Q: What surface does this 80-residue minibinder cover on its target, the LysR family transcriptional regulator substrate-binding protein from Pediococcus pentosaceus?

Target sequence: MKFSEAGTDSLLNELNHDGTDIVFTRIFSPVSEKYDVIVNESDYFVALVPKNNPLSRFEKIQVQDLRNESFLVLEGTISGTNPIIPILKKPNVQPRIMYEGQRIDLILEMLNEGMGVSVVMDKSFDLTNYPNIAVIPIIPKKSSQLAFIKRKGDMVPVVNLFWEFARNRT

Starting binder: SKEEEEELEKLEKELEKKLEKSGVSDDEYEEEFKKLYRRIYKSFRKQNIDEDAKKISLEVLSEYFIEFIKEYLKDKKKKK

Predicted starting complex, target first:
Amino acid sequence: MKFSEAGTDSLLNELNHDGTDIVFTRIFSPVSEKYDVIVNESDYFVALVPKNNPLSRFEKIQVQDLRNESFLVLEGTISGTNPIIPILKKPNVQPRIMYEGQRIDLILEMLNEGMGVSVVMDKSFDLTNYPNIAVIPIIPKKSSQLAFIKRKGDMVPVVNLFWEFARNRT
Amino acid sequence: SKEEEEELEKLEKELEKKLEKSGVSDDEYEEEFKKLYRRIYKSFRKQNIDEDAKKISLEVLSEYFIEFIKEYLKDKKKKK
Repeated sequence: MKFSEAGTDSLLNELNHDGTDIVFTRIFSPVSEKYDVIVNESDYFVALVPKNNPLSRFEKIQVQDLRNESFLVLEGTISGTNPIIPILKKPNVQPRIMYEGQRIDLILEMLNEGMGVSVVMDKSFDLTNYPNIAVIPIIPKKSSQLAFIKRKGDMVPVVNLFWEFARNRT
Repeated sequence: SKEEEEELEKLEKELEKKLEKSGVSDDEYEEEFKKLYRRIYKSFRKQNIDEDAKKISLEVLSEYFIEFIKEYLKDKKKKK
């Protein structure tokens, strides 16, 4: 088993095969009606922009407004797609990637020094020690949900018990 | 794999410690609950995410499971 192949489709495919009856993952769009979903936590993507960047003056931006910026990419095969990826792949846009990795603290340090921009989930960072970063909402809103997902119908008893508990907790 | 099994054993021990701190001893609930916790965790660890986000999500999962077990034990007592 490898950690290099994450994605909502891959994990949900496992629900239809042996040994996988319930998954716990982030989703970024509605899943097939073949599944039941319990959302534990909702989040959404925002832009992190240095306060010296003119984009920091906007109350909200579209992902396309970042197309000419230098990017600090928080790498993570979260089951779903970071909304910045389509911009990075467009042939008529020349985005630069200054950093791609899993260290949010390093991204925050570079942003606070006035370098680049980033697109991250709103609850994934703490700006207490980084006064030079602006948080700019992205429209349309790009949601992220942490959820339990199972196939529809009855499962083994302990899964049914857990599912009933989890459903009533929301 | 051996690395996977060691990770799962550590996960189980951490859950057991949290349950004990909350007043639930290891002999009060069925092994099937720990097996379920491991299965859900397996689906989560396939994700390649930063360590801080992973830690937060695992805390959500463990809190869910502790409350689940406590609710089950409360309902079991009511049926007697």

A: It covers a hydrophobic patch formed by the target's strand residues Ile22, Phe24 and Phe148 and helix residues Phe162 and Phe165, with charged neighbours including Glu14, Asp21 and Arg169. The binder uses its second and third helices and the loop between them. All structures and outcomes here come from computed predictions, not from measurements. Each mutant is compared with the reference, the best design so far, which is initially the starting binder.

Q: How would you describe the impact of E4I, Q47I and F68I together?

A: Strongly negative, most likely, with no reliable pose predicted. The binder's Gln47 normally hydrogen-bonds to target Thr25 and the Phe24 backbone, while its Phe68 rests against target Leu161, Phe162 and Phe165. Isoleucine offers neither an amide nor a ring. Binder Glu4 has no lasting target contact, but no substitution can be blamed alone.

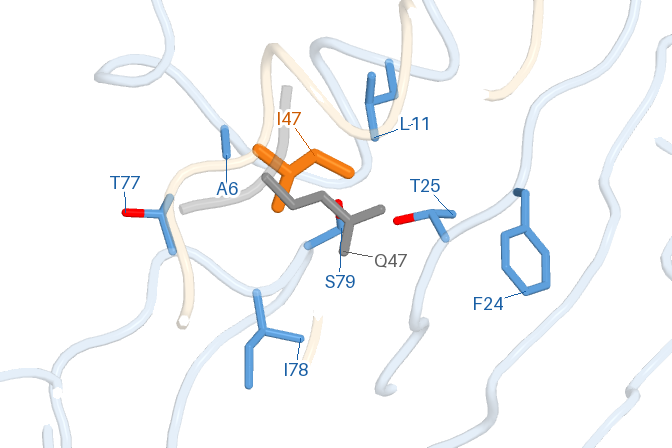
Q47I overlaid on the reference pose near target Phe24 and Thr25, with the old side chain gray, the new one orange and target residues blue. These views use one predicted model apiece and draw its polar contacts as dashes; the text counts only contacts that most of the models share.

Q: Imagine a mutant differing from the reference only by Y64D. How would its affinity compare?

A: Its predicted affinity is far lower. Binder Tyr64 hydrogen-bonds to target Asn40 and lies against Phe148, Phe165, Ala166 and Arg169. With aspartate, no dependable pose emerges, plausibly because a short, charged side chain suits this largely nonpolar site poorly.

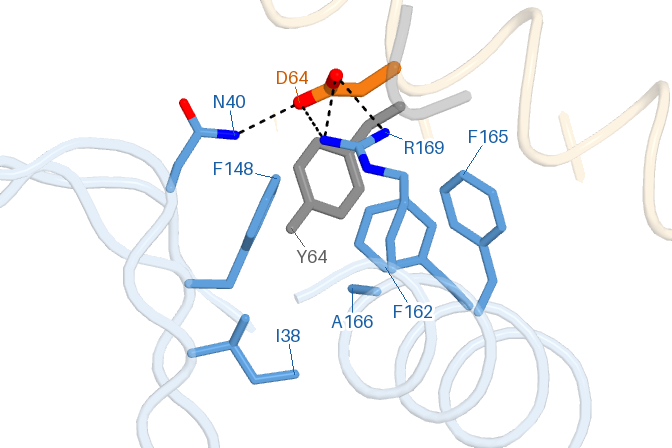
Y64D beside target Asn40, Phe148, Phe165 and Arg169.

Q: Would I49L strengthen the binder's grip?

A: No, predicted binding stays roughly where it is. This loop residue trades contact with target Ile78 for a glancing touch on Gln102, and binder Gln47 loses its hydrogen bond to the target's Phe24 backbone. Neither contact appears essential.

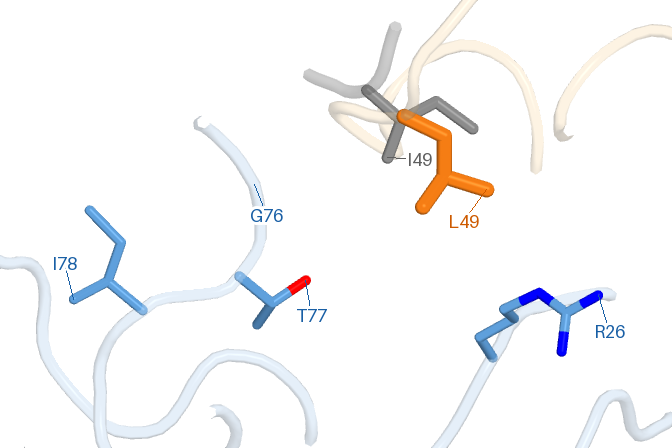
I49L near target Thr77 and Ile78.

Q: What happens to binding if we go with I40K?

A: It is expected to get much weaker. Binder Ile40 nestles among target Ile22, Phe24, Phe148 and Phe162, and the lysine mutant cannot be placed with confidence. Burying a charge among those hydrophobic groups is probably too costly.

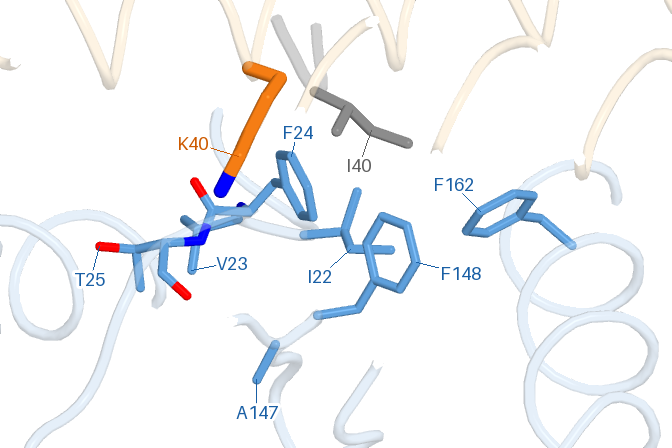
I40K overlaid on the reference pose among target Ile22, Phe24, Phe148 and Phe162.

Q: What does E67D do to the strength of the complex?

A: Nothing notable is predicted. The shorter acid keeps both the salt bridge to target Arg169 and the contact with Phe165, so either length seems to serve.

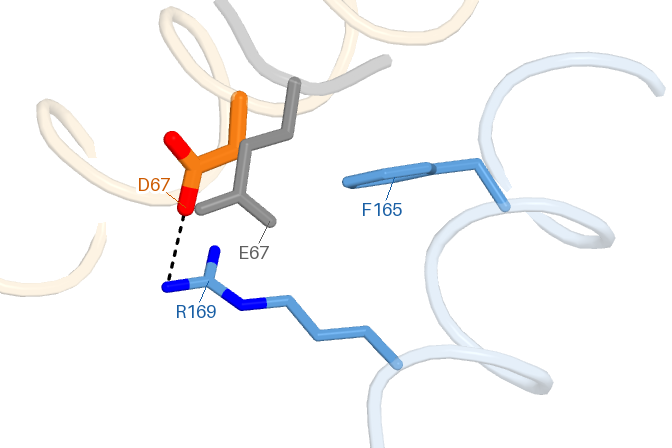
E67D beside target Phe165 and Arg169.

Q: How would you describe the impact of D52N?

A: Positive, by the prediction, and this mutant becomes the reference. In the binder's third helix, Asp52 only grazes target Ile104, whereas Asn52 settles against Leu74 and Ile104 and hydrogen-bonds to the Ser124 backbone. A neutral amide is probably easier to place beside nonpolar groups, and it can donate a hydrogen bond. Nearby, binder Asn48 gains a hydrogen bond to target Ser79, and binder Glu51 meets target Gln102.

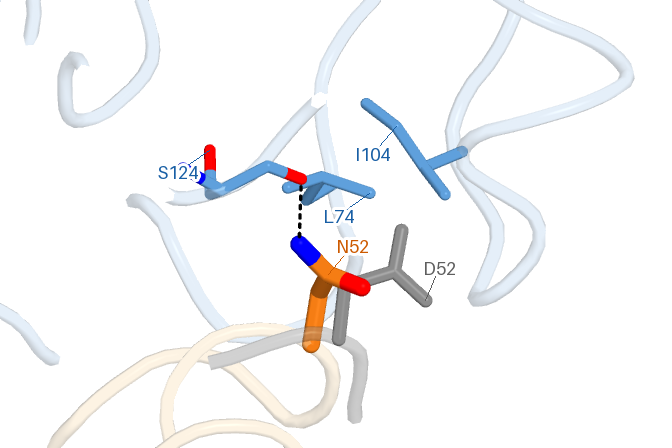
D52N near target Leu74, Ile104 and Ser124, with the old binder overlaid on the new pose.

Q: Suppose this reference takes N52Y, Y64Q and F65W. How would its affinity compare?

A: Modelled affinity is much lower. Binder Tyr52 touches target Lys123 in place of the asparagine's contacts, and binder Gln64 only brushes target Phe165. Binder Trp65 still meets target Phe162, but the second helix loses contacts with target Phe24 and Phe162. Any of the three substitutions could contribute.

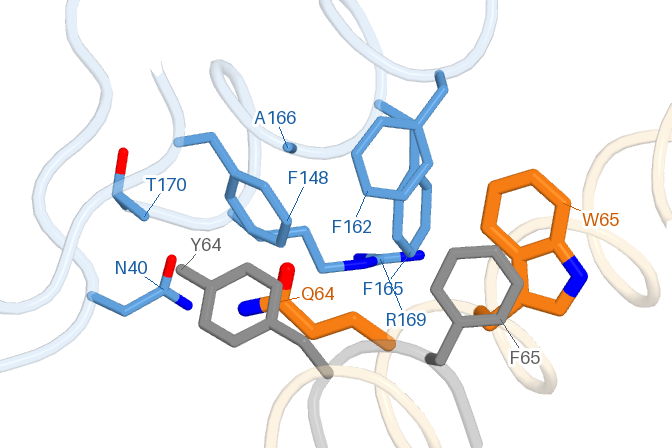
Y64Q and F65W near target Asn40, Phe162 and Phe165.

Q: Would R39F, I40V and F65W tighten the grip?

A: No, they greatly weaken the predicted grip. Binder Phe39 contacts target Thr20 but gives up the salt bridge to Asp21. Binder Val40 keeps target Phe24 while losing Ile22 and Phe162, and binder Trp65 stays against target Phe162. Both mutants carrying F65W fare badly, though neither isolates it.

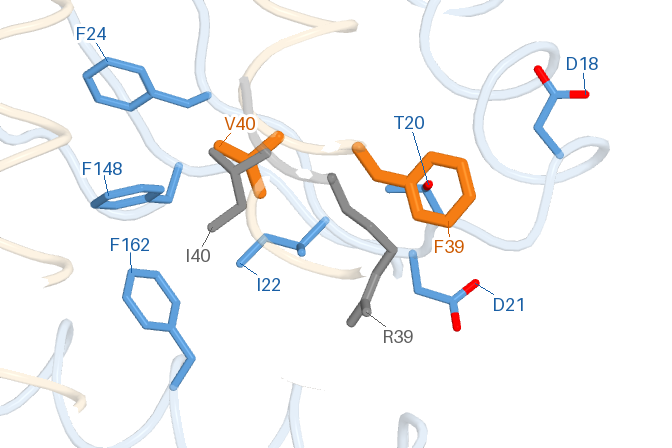
I40V and R39F near target Thr20, Asp21, Ile22 and Phe24.

Q: What happens with A53G?

A: Predicted binding gets weaker. Binder Ala53 makes only a faint contact with target Met121, which glycine loses, but neighbouring Asn52 on the binder also loses its hydrogen bond to target Ser124. Glycine's flexibility may loosen the start of the third helix.

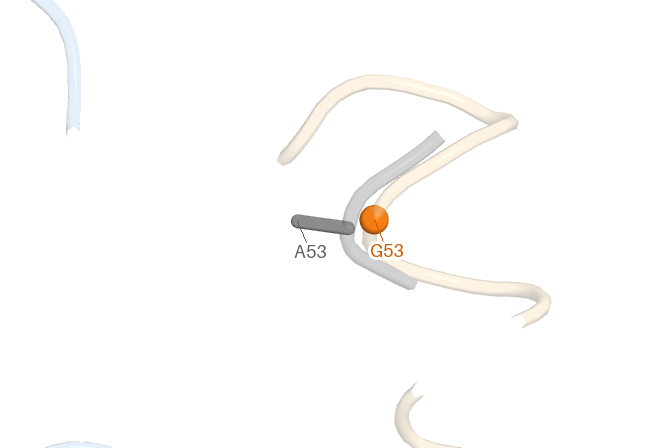
A53G with the old binder overlaid on the new pose and no target residue close enough to draw.

Q: What do D50S, N52I and E71D do to the complex?

A: They are predicted to weaken it. Binder Ser50 gives up target Leu74 and hardly reaches Glu75. Binder Ile52 touches target Ile104 and Ser124, but its side chain cannot hydrogen-bond. Binder Asp71 retains target Phe165, so suspicion falls on the first two substitutions, without proof.

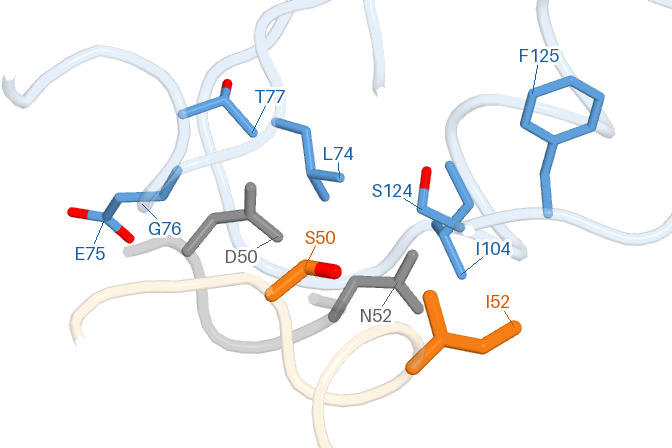
D50S and N52I near target Leu74, Glu75, Ile104 and Ser124.

Q: How would you describe the impact of D50T alone?

A: Negative, most likely, in the model. Threonine contacts target Leu74 just as aspartate does, but hydrogen bonds vanish between binder Asn48 and target Ser79, and between binder Ser57 and target Arg26. The branched side chain may shift the loop.

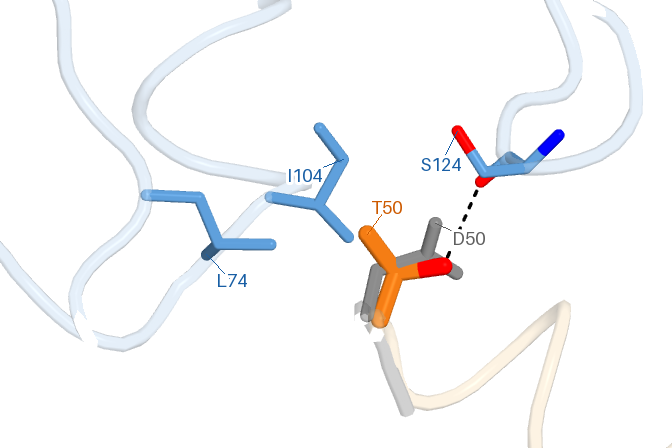
D50T near target Leu74 and Ile104, with the old binder overlaid on the new pose.

Q: Imagine the reference with R39Q, I40A and E63Q. How would affinity compare?

A: Computed affinity is comparable. Binder Ala40 only skims the hydrophobic patch, but Gln39 replaces the salt bridge with hydrogen bonds to target Asp21 and the backbones of Gly19, Asp21 and Ile22. Binder Leu36 also gains target Ile22 and Val159, and these additions may offset the smaller side chain. Binder position 63 loses only a marginal contact with target Arg169.

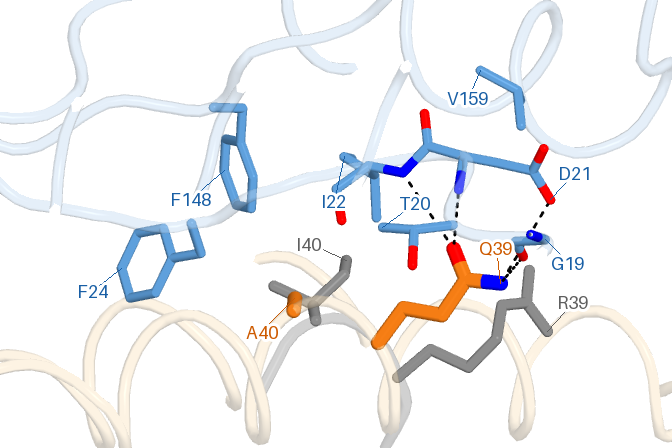
R39Q and I40A near target Gly19, Asp21, Ile22 and Phe24.

Q: Would Q47L strengthen the grip?

A: No, it weakens the modelled grip. In this reference, binder Gln47 hydrogen-bonds to the target's Arg26 backbone. Leucine still touches target Thr25 but cannot make that bond, and nearby contacts with target Ser79 and Gln102 disappear. The strand seems to prefer a polar partner here.

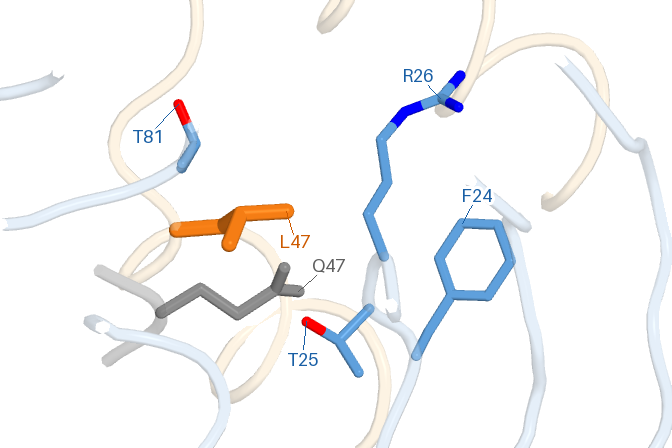
Q47L beside target Phe24, Thr25 and Arg26.

Q: What happens if we go with E63L?

A: Nothing really; predicted binding is roughly unchanged. Binder Glu63 scarcely reaches target Arg169 and leucine makes no consistent contact, which suggests a peripheral position.

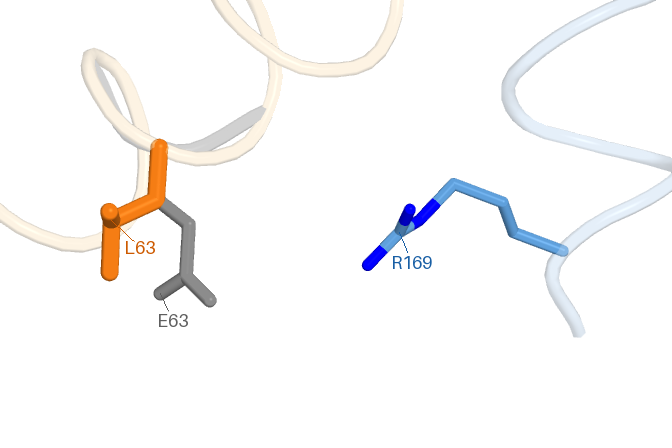
E63L near target Arg169.

Q: What does K46R do to the strength of the complex?

A: Nothing notable is expected. Both side chains form a salt bridge from the second helix to target Glu14, so either positive group appears adequate.

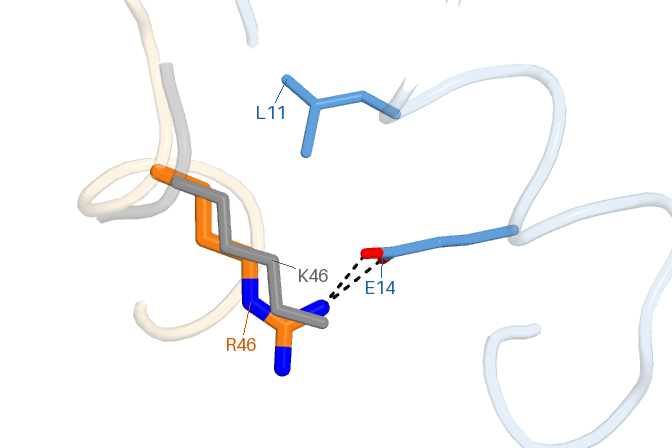
K46R beside target Leu11 and Glu14.

Q: How would you describe the impact of A53E, I56H and Y64V?

A: The predicted impact is positive, and this mutant, which retains D52N, becomes the reference. Binder Glu53 forms a salt bridge with target Arg26, and binder His56 exchanges contact with target Ser124 for a hydrogen bond to Glu41. Binder Val64 loses the bond to target Asn40 but sits against Phe148, Phe162 and Arg169. Unlike aspartate or glutamine, valine keeps that position nonpolar, which may explain why it is accommodated. The gain belongs to the three together.

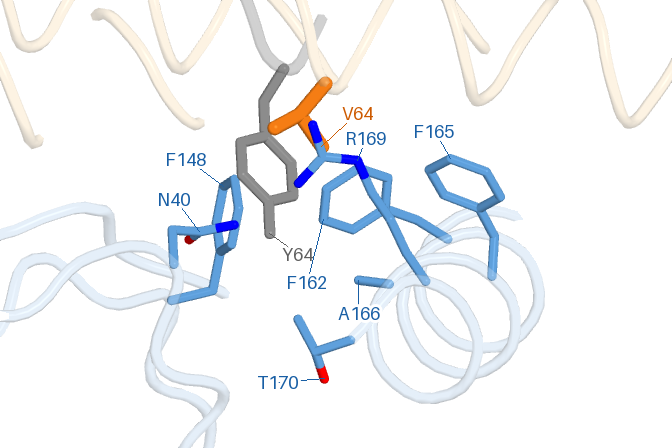
Y64V among target Asn40, Phe148, Phe162 and Arg169.

Q: Imagine only R39K is added. How would affinity compare?

A: It is predicted to be about the same. Lysine loses the salt bridge and only brushes target Gly19 and Asp21. Binder Ser43 gains a hydrogen bond to target Glu14, and binder Phe44 regains target Phe24, perhaps compensating.

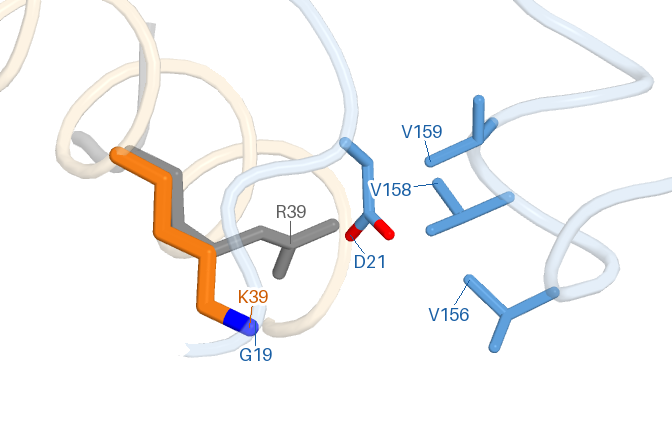
R39K near target Gly19 and Asp21.

Q: Would D50P strengthen the grip?

A: No, modelled binding stays roughly level. Binder Asp50 contacts target Leu74 and Gln102, while proline lies against target Leu74, Gly76 and Thr77. The loop apparently needs no charge here, so lost charge is an unlikely explanation for D50T, although the reference differs.

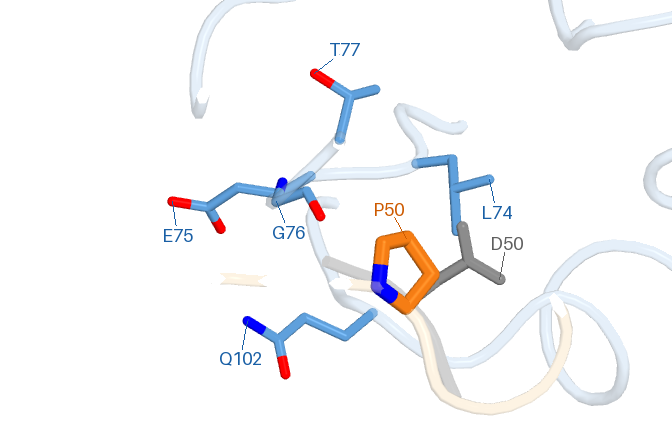
D50P beside target Leu74, Gly76, Thr77 and Gln102.

Q: Which design is best overall?

A: The one carrying D52N, A53E, I56H and Y64V. It is predicted to bind far better than the start, with a confidently modelled interface.

Its sequence: SKEEEEELEKLEKELEKKLEKSGVSDDEYEEEFKKLYRRIYKSFRKQNIDENEKKHSLEVLSEVFIEFIKEYLKDKKKKK

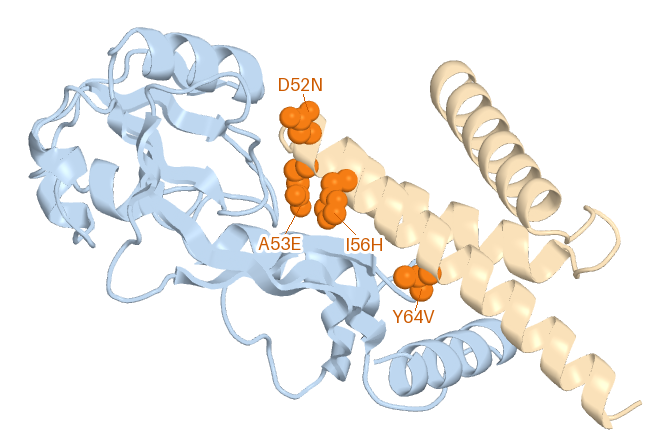
The whole final complex, with the target pale blue, the binder pale orange and side chains that differ from the start as orange spheres.

Q: What does this target want from a binder?

A: The predictions favor a hydrophobic centre, with binder Leu36, Ile40, Val60, Leu61, Val64, Phe65 and Phe68 covering the patch around target Phe24, Phe148, Phe162 and Phe165. Smaller nonpolar residues can fit at binder positions 40 and 64, at least alongside certain other substitutions.

Around that centre, they favor polar partners: binder Gln47 for the target's strand backbone, a positive side chain at 46 for target Glu14, and an acid at 67 for target Arg169. Asparagine at binder position 52 is the only improvement isolated to one substitution, although it is not among the final model's main contacts. Binder Glu53 and His56, facing target Arg26 and Glu41, are favored as a set with Val64. Binder positions 39, 49 and 63 allow some variation.

The predictions argue most strongly against charge in the centre, as with lysine at binder position 40 or aspartate at 64. They also disfavor leucine at 47, threonine at 50 and glycine at 53.